Student: The target is group 2 hemoglobin glbO from Corynebacterium.

Target sequence: MTTSQTLFDSVGGEDVFNRIVHGFYTRMRSDDLIGPMYPSDDWEGAEDRLRMFLVQYWGGPRSYSEQRGHPRLRMRHMPFSIGEAERDRWLEIMSASLADISDEELPRPQREAMWNHMVQVADMLINRFDAQ

Starting minibinder sequence: SEMEREFARRLTPEQMFRFFDPDNPGGEEELRAFIREFLRENGYPEEAVDRLYSLAQFMYMFFYEPMR

Computed backbone of the complex, before any changes:
């Protein structure tokens, strides 16, 4: 019997997501433009929650929904606006992380679906003119 | 697209932290209501609600959640 596959199933489970998210966070935390935007005291926790979210979003286990988020009471204003430079750098970092994954592991249709979604996310990041 | 950029301009960091606050179980519906009002006010189709919600969730998880 053949059933419809999620993107999660099509790439063989969570390993592709683990590698994408790790590659993204490794580059993000060391980036001279994007990295300074974030506190450095819980990178592993943030990476883990993003991993669970992406796995769930694309059809894997619902671990993200089943965890009771650990509320952090670090209430901070966003100290900077996000403009074209930050969006472009974000996309560059995501593109590099996706490129770490071979086409055999992340076939072109799934790769394009993820990338197109990330581009749409980046469109929502532009708020440069409103931050002044 | 222009719709996504216009929507993002309506969102503040404070709203993003509130909508996705683990201690705010009504946050999803609050954001969906905010999206529906935005779509109606600007003449965009209502079927875009799920798309904008999903994109806001991604924006939260990639950019706001680590700052919590």
């Amino acid at each position: 019997m053949t059933t419809s596959q999620t993107l999660f199933d099509s790439v063989g489970g969570e390993d592709v997501f683990n590698r994408i998210v790790h590659g993204f966070y490794t580059r993000m935390r060391s980036d001279d433009l994007i990295g300074p935007m974030y506190p450095s005291d819980d990178w592993e926790g943030a990476e883990d929650r993003l991993r669970m979210f992406l796995v769930q979003y694309w059809g894997g286990p619902r671990s993200y929904s089943e965890q009771r988020g650990h509320p952090r009471l670090r209430m901070r204003h966003m100290p900077f606006s996000i403009g074209e430079a930050e969006r472009d750098r974000w996309l560059e970092i995501m593109s590099a992380s996706l490129a770490d994954i071979s086409d055999e592991e992340l076939p072109r249709p799934q790769r394009e679906a993820m990338w197109n979604h990330m581009v749409q996310v980046a469109d929502m990041l532009i708020n440069r003119f409103d931050a002044q | 697209s222009e719709m996504e950029r216009e929507f993002a301009r309506r969102l503040t960091p404070e709203q993003m932290f509130r909508f996705f606050d683990p201690d705010n179980p009504g946050g999803e519906e609050e954001l969906r209501a905010f999206i529906r009002e935005f779509l109606r006010e600007n003449g965009y189709p209502e079927e875009a609600v799920d798309r904008l919600y999903s994109l806001a969730q991604f924006m939260y998880m990639f950019f706001y959640e680590p700052m919590r």

Tutor: All structures and outcomes here are computed predictions, untested by experiment.

Student: What does Y64I/E65S do to the binder?

Tutor: It is disfavored by the calculation. Binder position 64, ending helix 4, trades target M78 for F129, and serine in the following loop loses E65's salt bridge to target R49. The binder also shifts, and either mutation could be responsible.

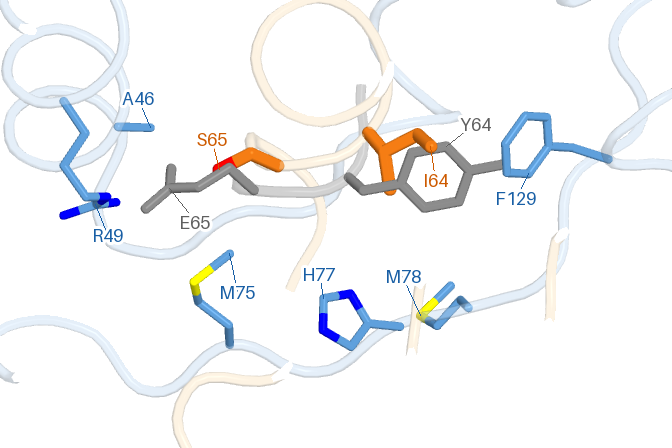
Y64I/E65S near target R49, M78 and F129, with old side chains gray, new ones orange and target residues blue. These views use one predicted model apiece and draw its polar contacts as dashes; a bond that most other predictions lack is treated as absent in the text.

Student: How about E65V/M67R?

Tutor: This mutant is predicted to bind much more weakly. The binder moves, and valine meets target M37 and W90 instead of R49. Arginine keeps target M78 but loses Y38. Losing a salt bridge and putting charge beside methionine may both cost.

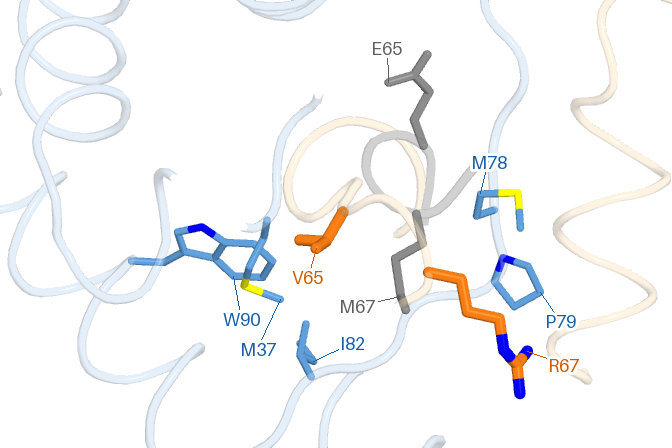
E65V/M67R near target M37, M78 and W90, with the old binder overlaid on the new pose.

Student: And Q57L?

Tutor: The calculation disfavors it. Both side chains rest against target F53 from helix 4, so local contacts don't explain why. Elsewhere, binder S54 loses its hydrogen bond to target Y57, as in both previous mutants.

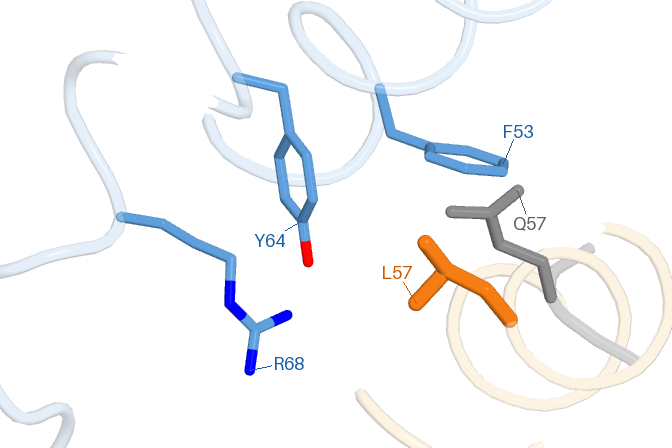
Q57L beside target F53, Y64 and R68.

Student: What happens with L55V/Q57V?

Tutor: It is strongly disfavored. Binder L55 originally lies against target Q120, V121 and M124, and Q57 against target F53, but the mutant cannot be placed reliably. Valine's shorter reach and poorer fit in helices are possible causes.

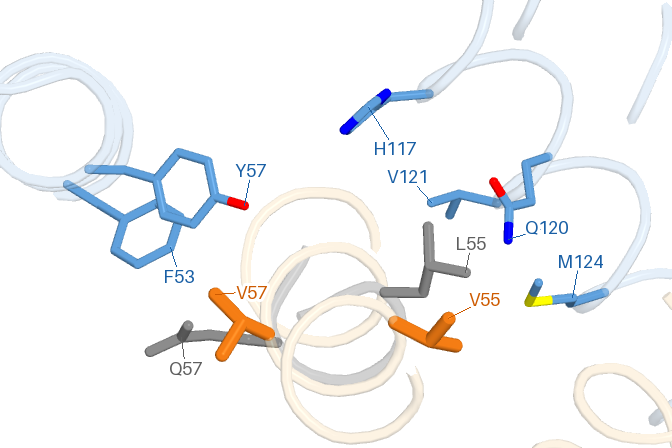
L55V/Q57V with target F53, Q120, V121 and M124.

Student: What about E65D/P66Y?

Tutor: Predicted binding is weaker. Aspartate preserves the salt bridge to target R49, while tyrosine keeps target Y38 and exchanges A46 for M37. The loop may miss proline's rigidity or glutamate's length.

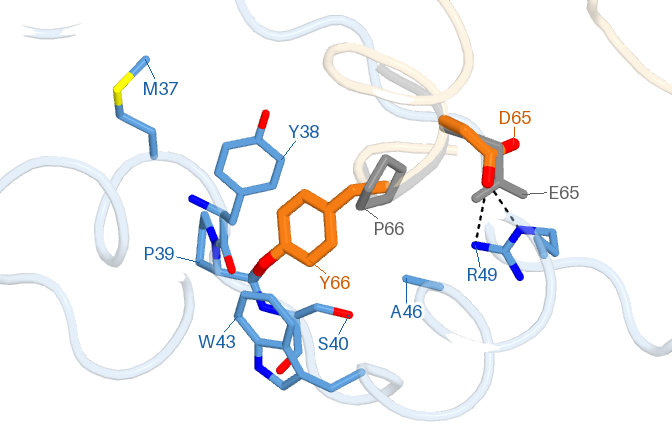
E65D/P66Y near target M37, Y38, A46 and R49.

Student: Does R68T matter, at the binder's tip?

Tutor: It is disfavored, though the contacts give little reason. Both arginine and threonine only graze target R72 and R74.

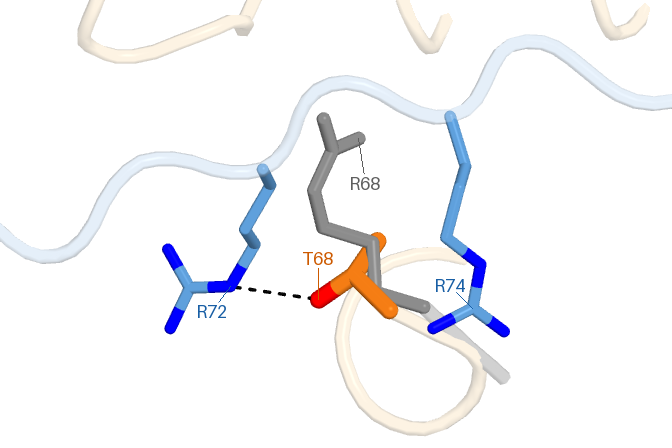
R68T beside target R72 and R74.

Student: How does M59I/F62V fare?

Tutor: It is predicted to bind more weakly. In helix 4, binder F62 fills a hydrophobic pocket of target F24, L50, L54, W90, M94 and M118, where valine reaches only W90. Isoleucine also loses methionine's close fit against target M124 and L125. The emptied pocket is a plausible cause, though F62V isn't tested alone.

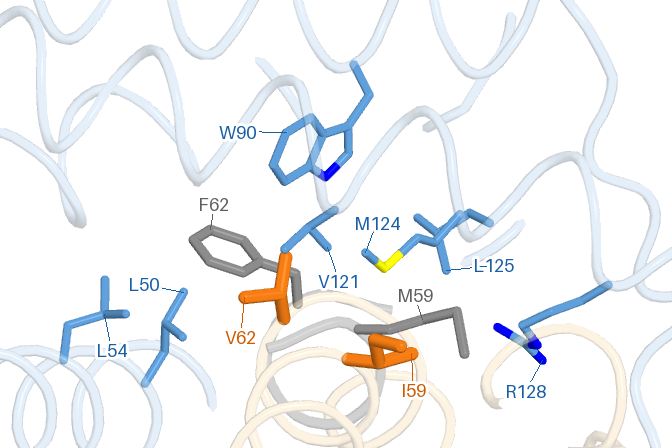
M59I/F62V among target L50, W90, M124 and L125.

Student: And M61E?

Tutor: The calculation strongly disfavors it. This helix 4 methionine lies against target R49, L50, F53 and Y64. Glutamate keeps the aromatic pair and hydrogen bonds to target Y64, but loses R49 and L50. That bond probably cannot repay stripping water from a charge in such oily surroundings.

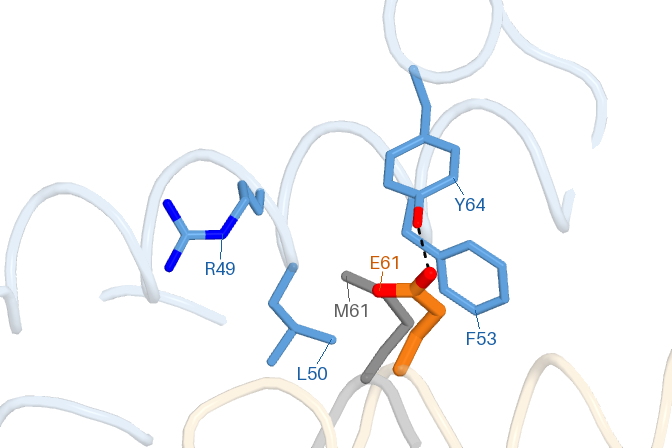
M61E among target R49, L50, F53 and Y64.

Student: What comes of A8V/A56S?

Tutor: Weaker binding is predicted. Valine in helix 1 touches target M124 as alanine does, while serine in helix 4 loses a faint contact with it. Both favor helices less than alanine, which might matter more than these small contact changes.

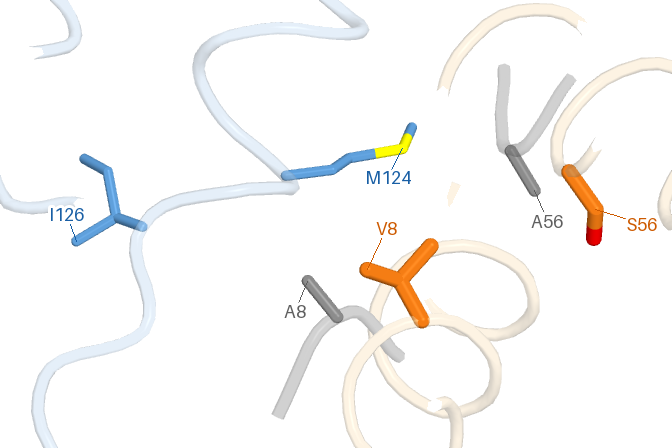
A8V/A56S near target M124 and I126.

Student: What does F58V do?

Tutor: It is disfavored by the calculation. The ring projects from helix 4 among target F53, L54, Y57, W58, H117, M118 and V121. Valine retains only F53, Y57 and V121, presumably leaving the pocket underfilled.

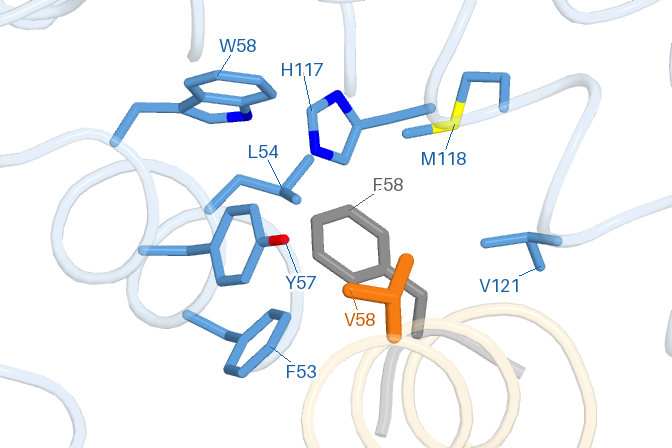
F58V among target F53, Y57, W58 and V121.

Student: And M59S?

Tutor: Predicted binding is about the same, and the starting design remains the current lead. Serine only brushes target M124 and L125, so methionine's packing there seems dispensable. That points toward F62V as the problem in M59I/F62V.

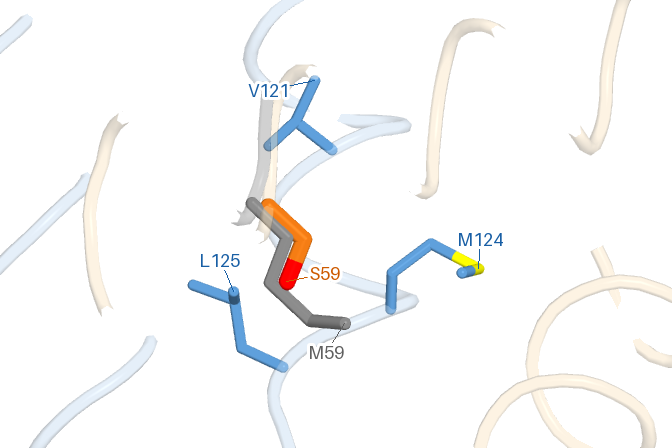
M59S beside target V121, M124 and L125.

Student: How about E4F?

Tutor: It is predicted to bind more tightly and becomes the current lead. In helix 1, glutamate sits near the like-charged target D123, whereas phenylalanine lies against target Q120. Relieving repulsion may help, but many disfavored mutants also lose that close approach, so the new packing probably contributes.

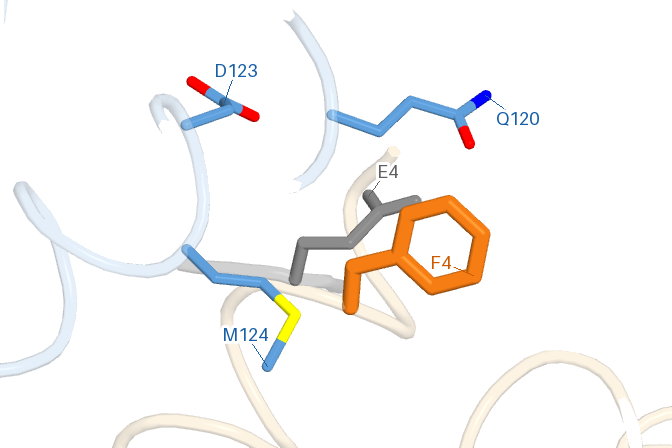
E4F near target Q120, D123 and M124.

Student: With E4F kept, what does F63W/E65S do?

Tutor: It is strongly disfavored. Tryptophan in helix 4 keeps target W90 and L125 and adds M37, Y38 and I82. Serine hydrogen bonds to target R49 but gives up the salt bridge and the contact with target H70. Extra contacts need not help: the larger ring may crowd its site, or the lost charge may dominate.

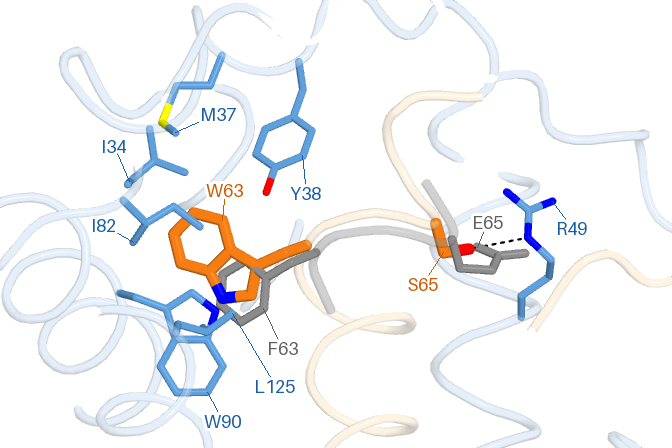
F63W/E65S among target Y38, R49, I82 and W90.

Student: And P22L/M67I?

Tutor: The calculation favors this pair of loop mutations, which join E4F in the current lead. Proline only skims target H70, whereas leucine settles against target Y64 and Q67, and neighboring binder D23 gains a hydrogen bond to target H70. Isoleucine keeps target M78 and trades Y38, P79 and F80 for P39. Better anchoring around binder L22 is plausible, but neither mutation is isolated.

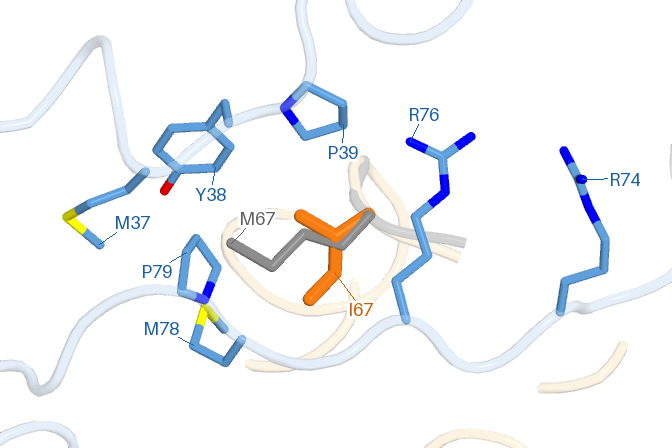
M67I near target Y38, P39, M78 and P79.

Student: What about F58Y?

Tutor: Much weaker binding is predicted. Tyrosine keeps most of phenylalanine's neighbors but loses target W58 and M118, and binder L22 and D23 lose contacts too. The added hydroxyl probably suits this snug, largely nonpolar pocket poorly.

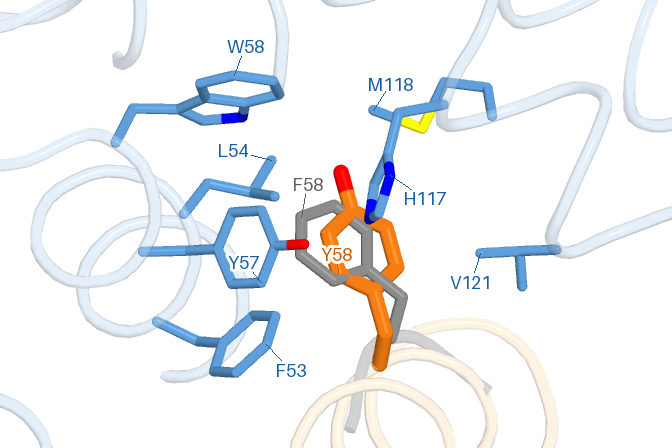
F58Y among target F53, W58, M118 and V121.

Student: How does D21V/R68L fare?

Tutor: The calculation strongly disfavors it. Valine loses aspartate's light touch on target L73. In the current lead, binder R68 lies along target R49, P71 and L73, despite R49's like charge, while leucine turns to target M78. Both loop positions may prefer polar residues, but their effects can't be separated.

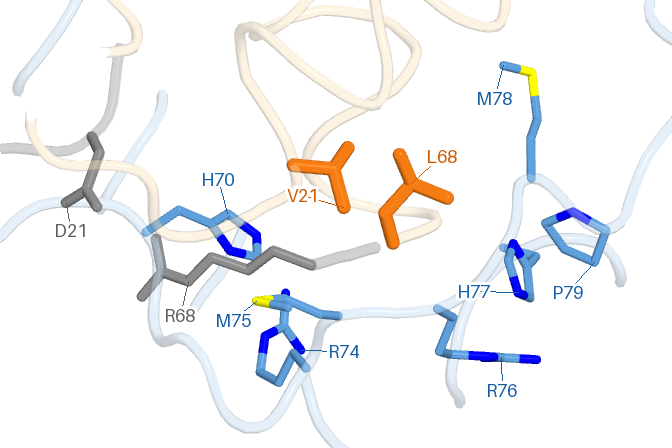
D21V/R68L near target H70, R74 and M78.

Student: And L55M/E65K?

Tutor: This mutant is predicted to bind far more weakly. No dependable placement emerges, so its contacts are unknown. Lysine could repel target R49, glutamate's partner, and flexible methionine may fit less well than leucine against target H117, Q120, V121 and M124.

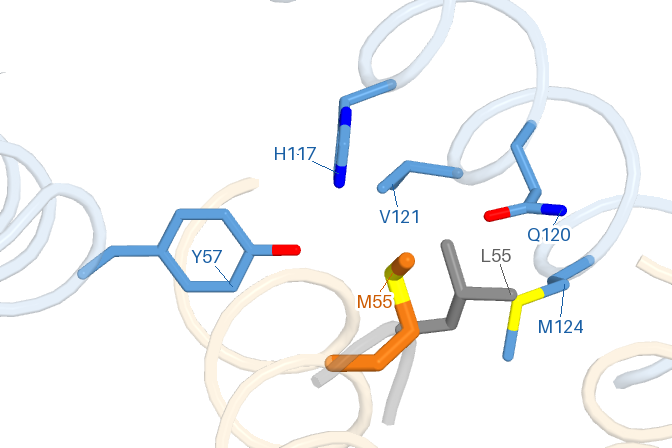
L55M with target H117, Q120, V121 and M124.

Student: What does F58V do in the current lead?

Tutor: It is disfavored here too. Valine reaches target M118 this time but still loses L54, W58 and H117, and binder R5 loses its salt bridge to target D123. Again, the pocket seems to need a full ring.

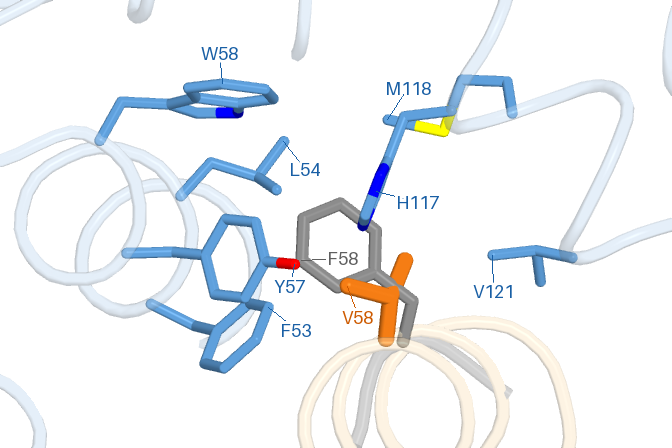
F58V among target L54, W58, H117 and M118.

Student: Which design comes out best overall?

Tutor: The one carrying E4F/P22L/M67I, which is predicted to bind much more tightly than the start.

Final sequence: SEMFREFARRLTPEQMFRFFDLDNPGGEEELRAFIREFLRENGYPEEAVDRLYSLAQFMYMFFYEPIR

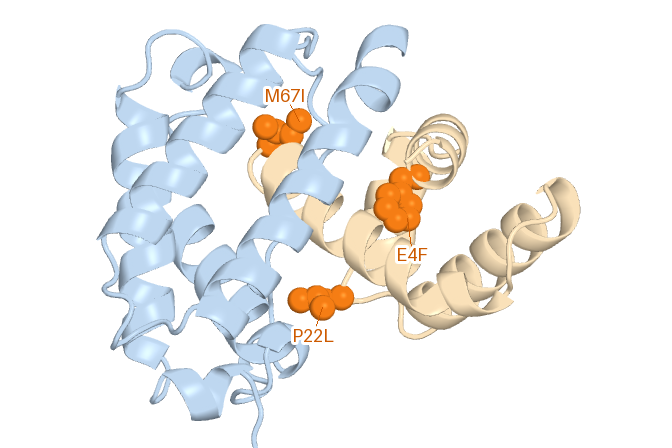
The final complex, with the target pale blue, the binder pale orange and the E4F/P22L/M67I side chains as orange spheres.

Student: So what does this target want from a binder?

Tutor: The predictions favor a hydrophobic face on binder helix 4, built from L55, F58, M61, F62 and F63. The clearest preferences are phenylalanine at 58, in the pocket by target W58 and M118, and nonpolar methionine at 61, against target L50 and F53. Paired mutations also suggest keeping leucine at 55, phenylalanine at 62 and 63, and glutamate at 65 opposite target R49. Binder position 59 tolerates serine.

Around that core, the calculation favors phenylalanine at binder position 4, by target Q120, and leucine at 22 together with isoleucine at 67. It argues against shrinking the core side chains, adding a hydroxyl at 58 or a negative charge at 61, and, less certainly, giving up the salt bridge at 65.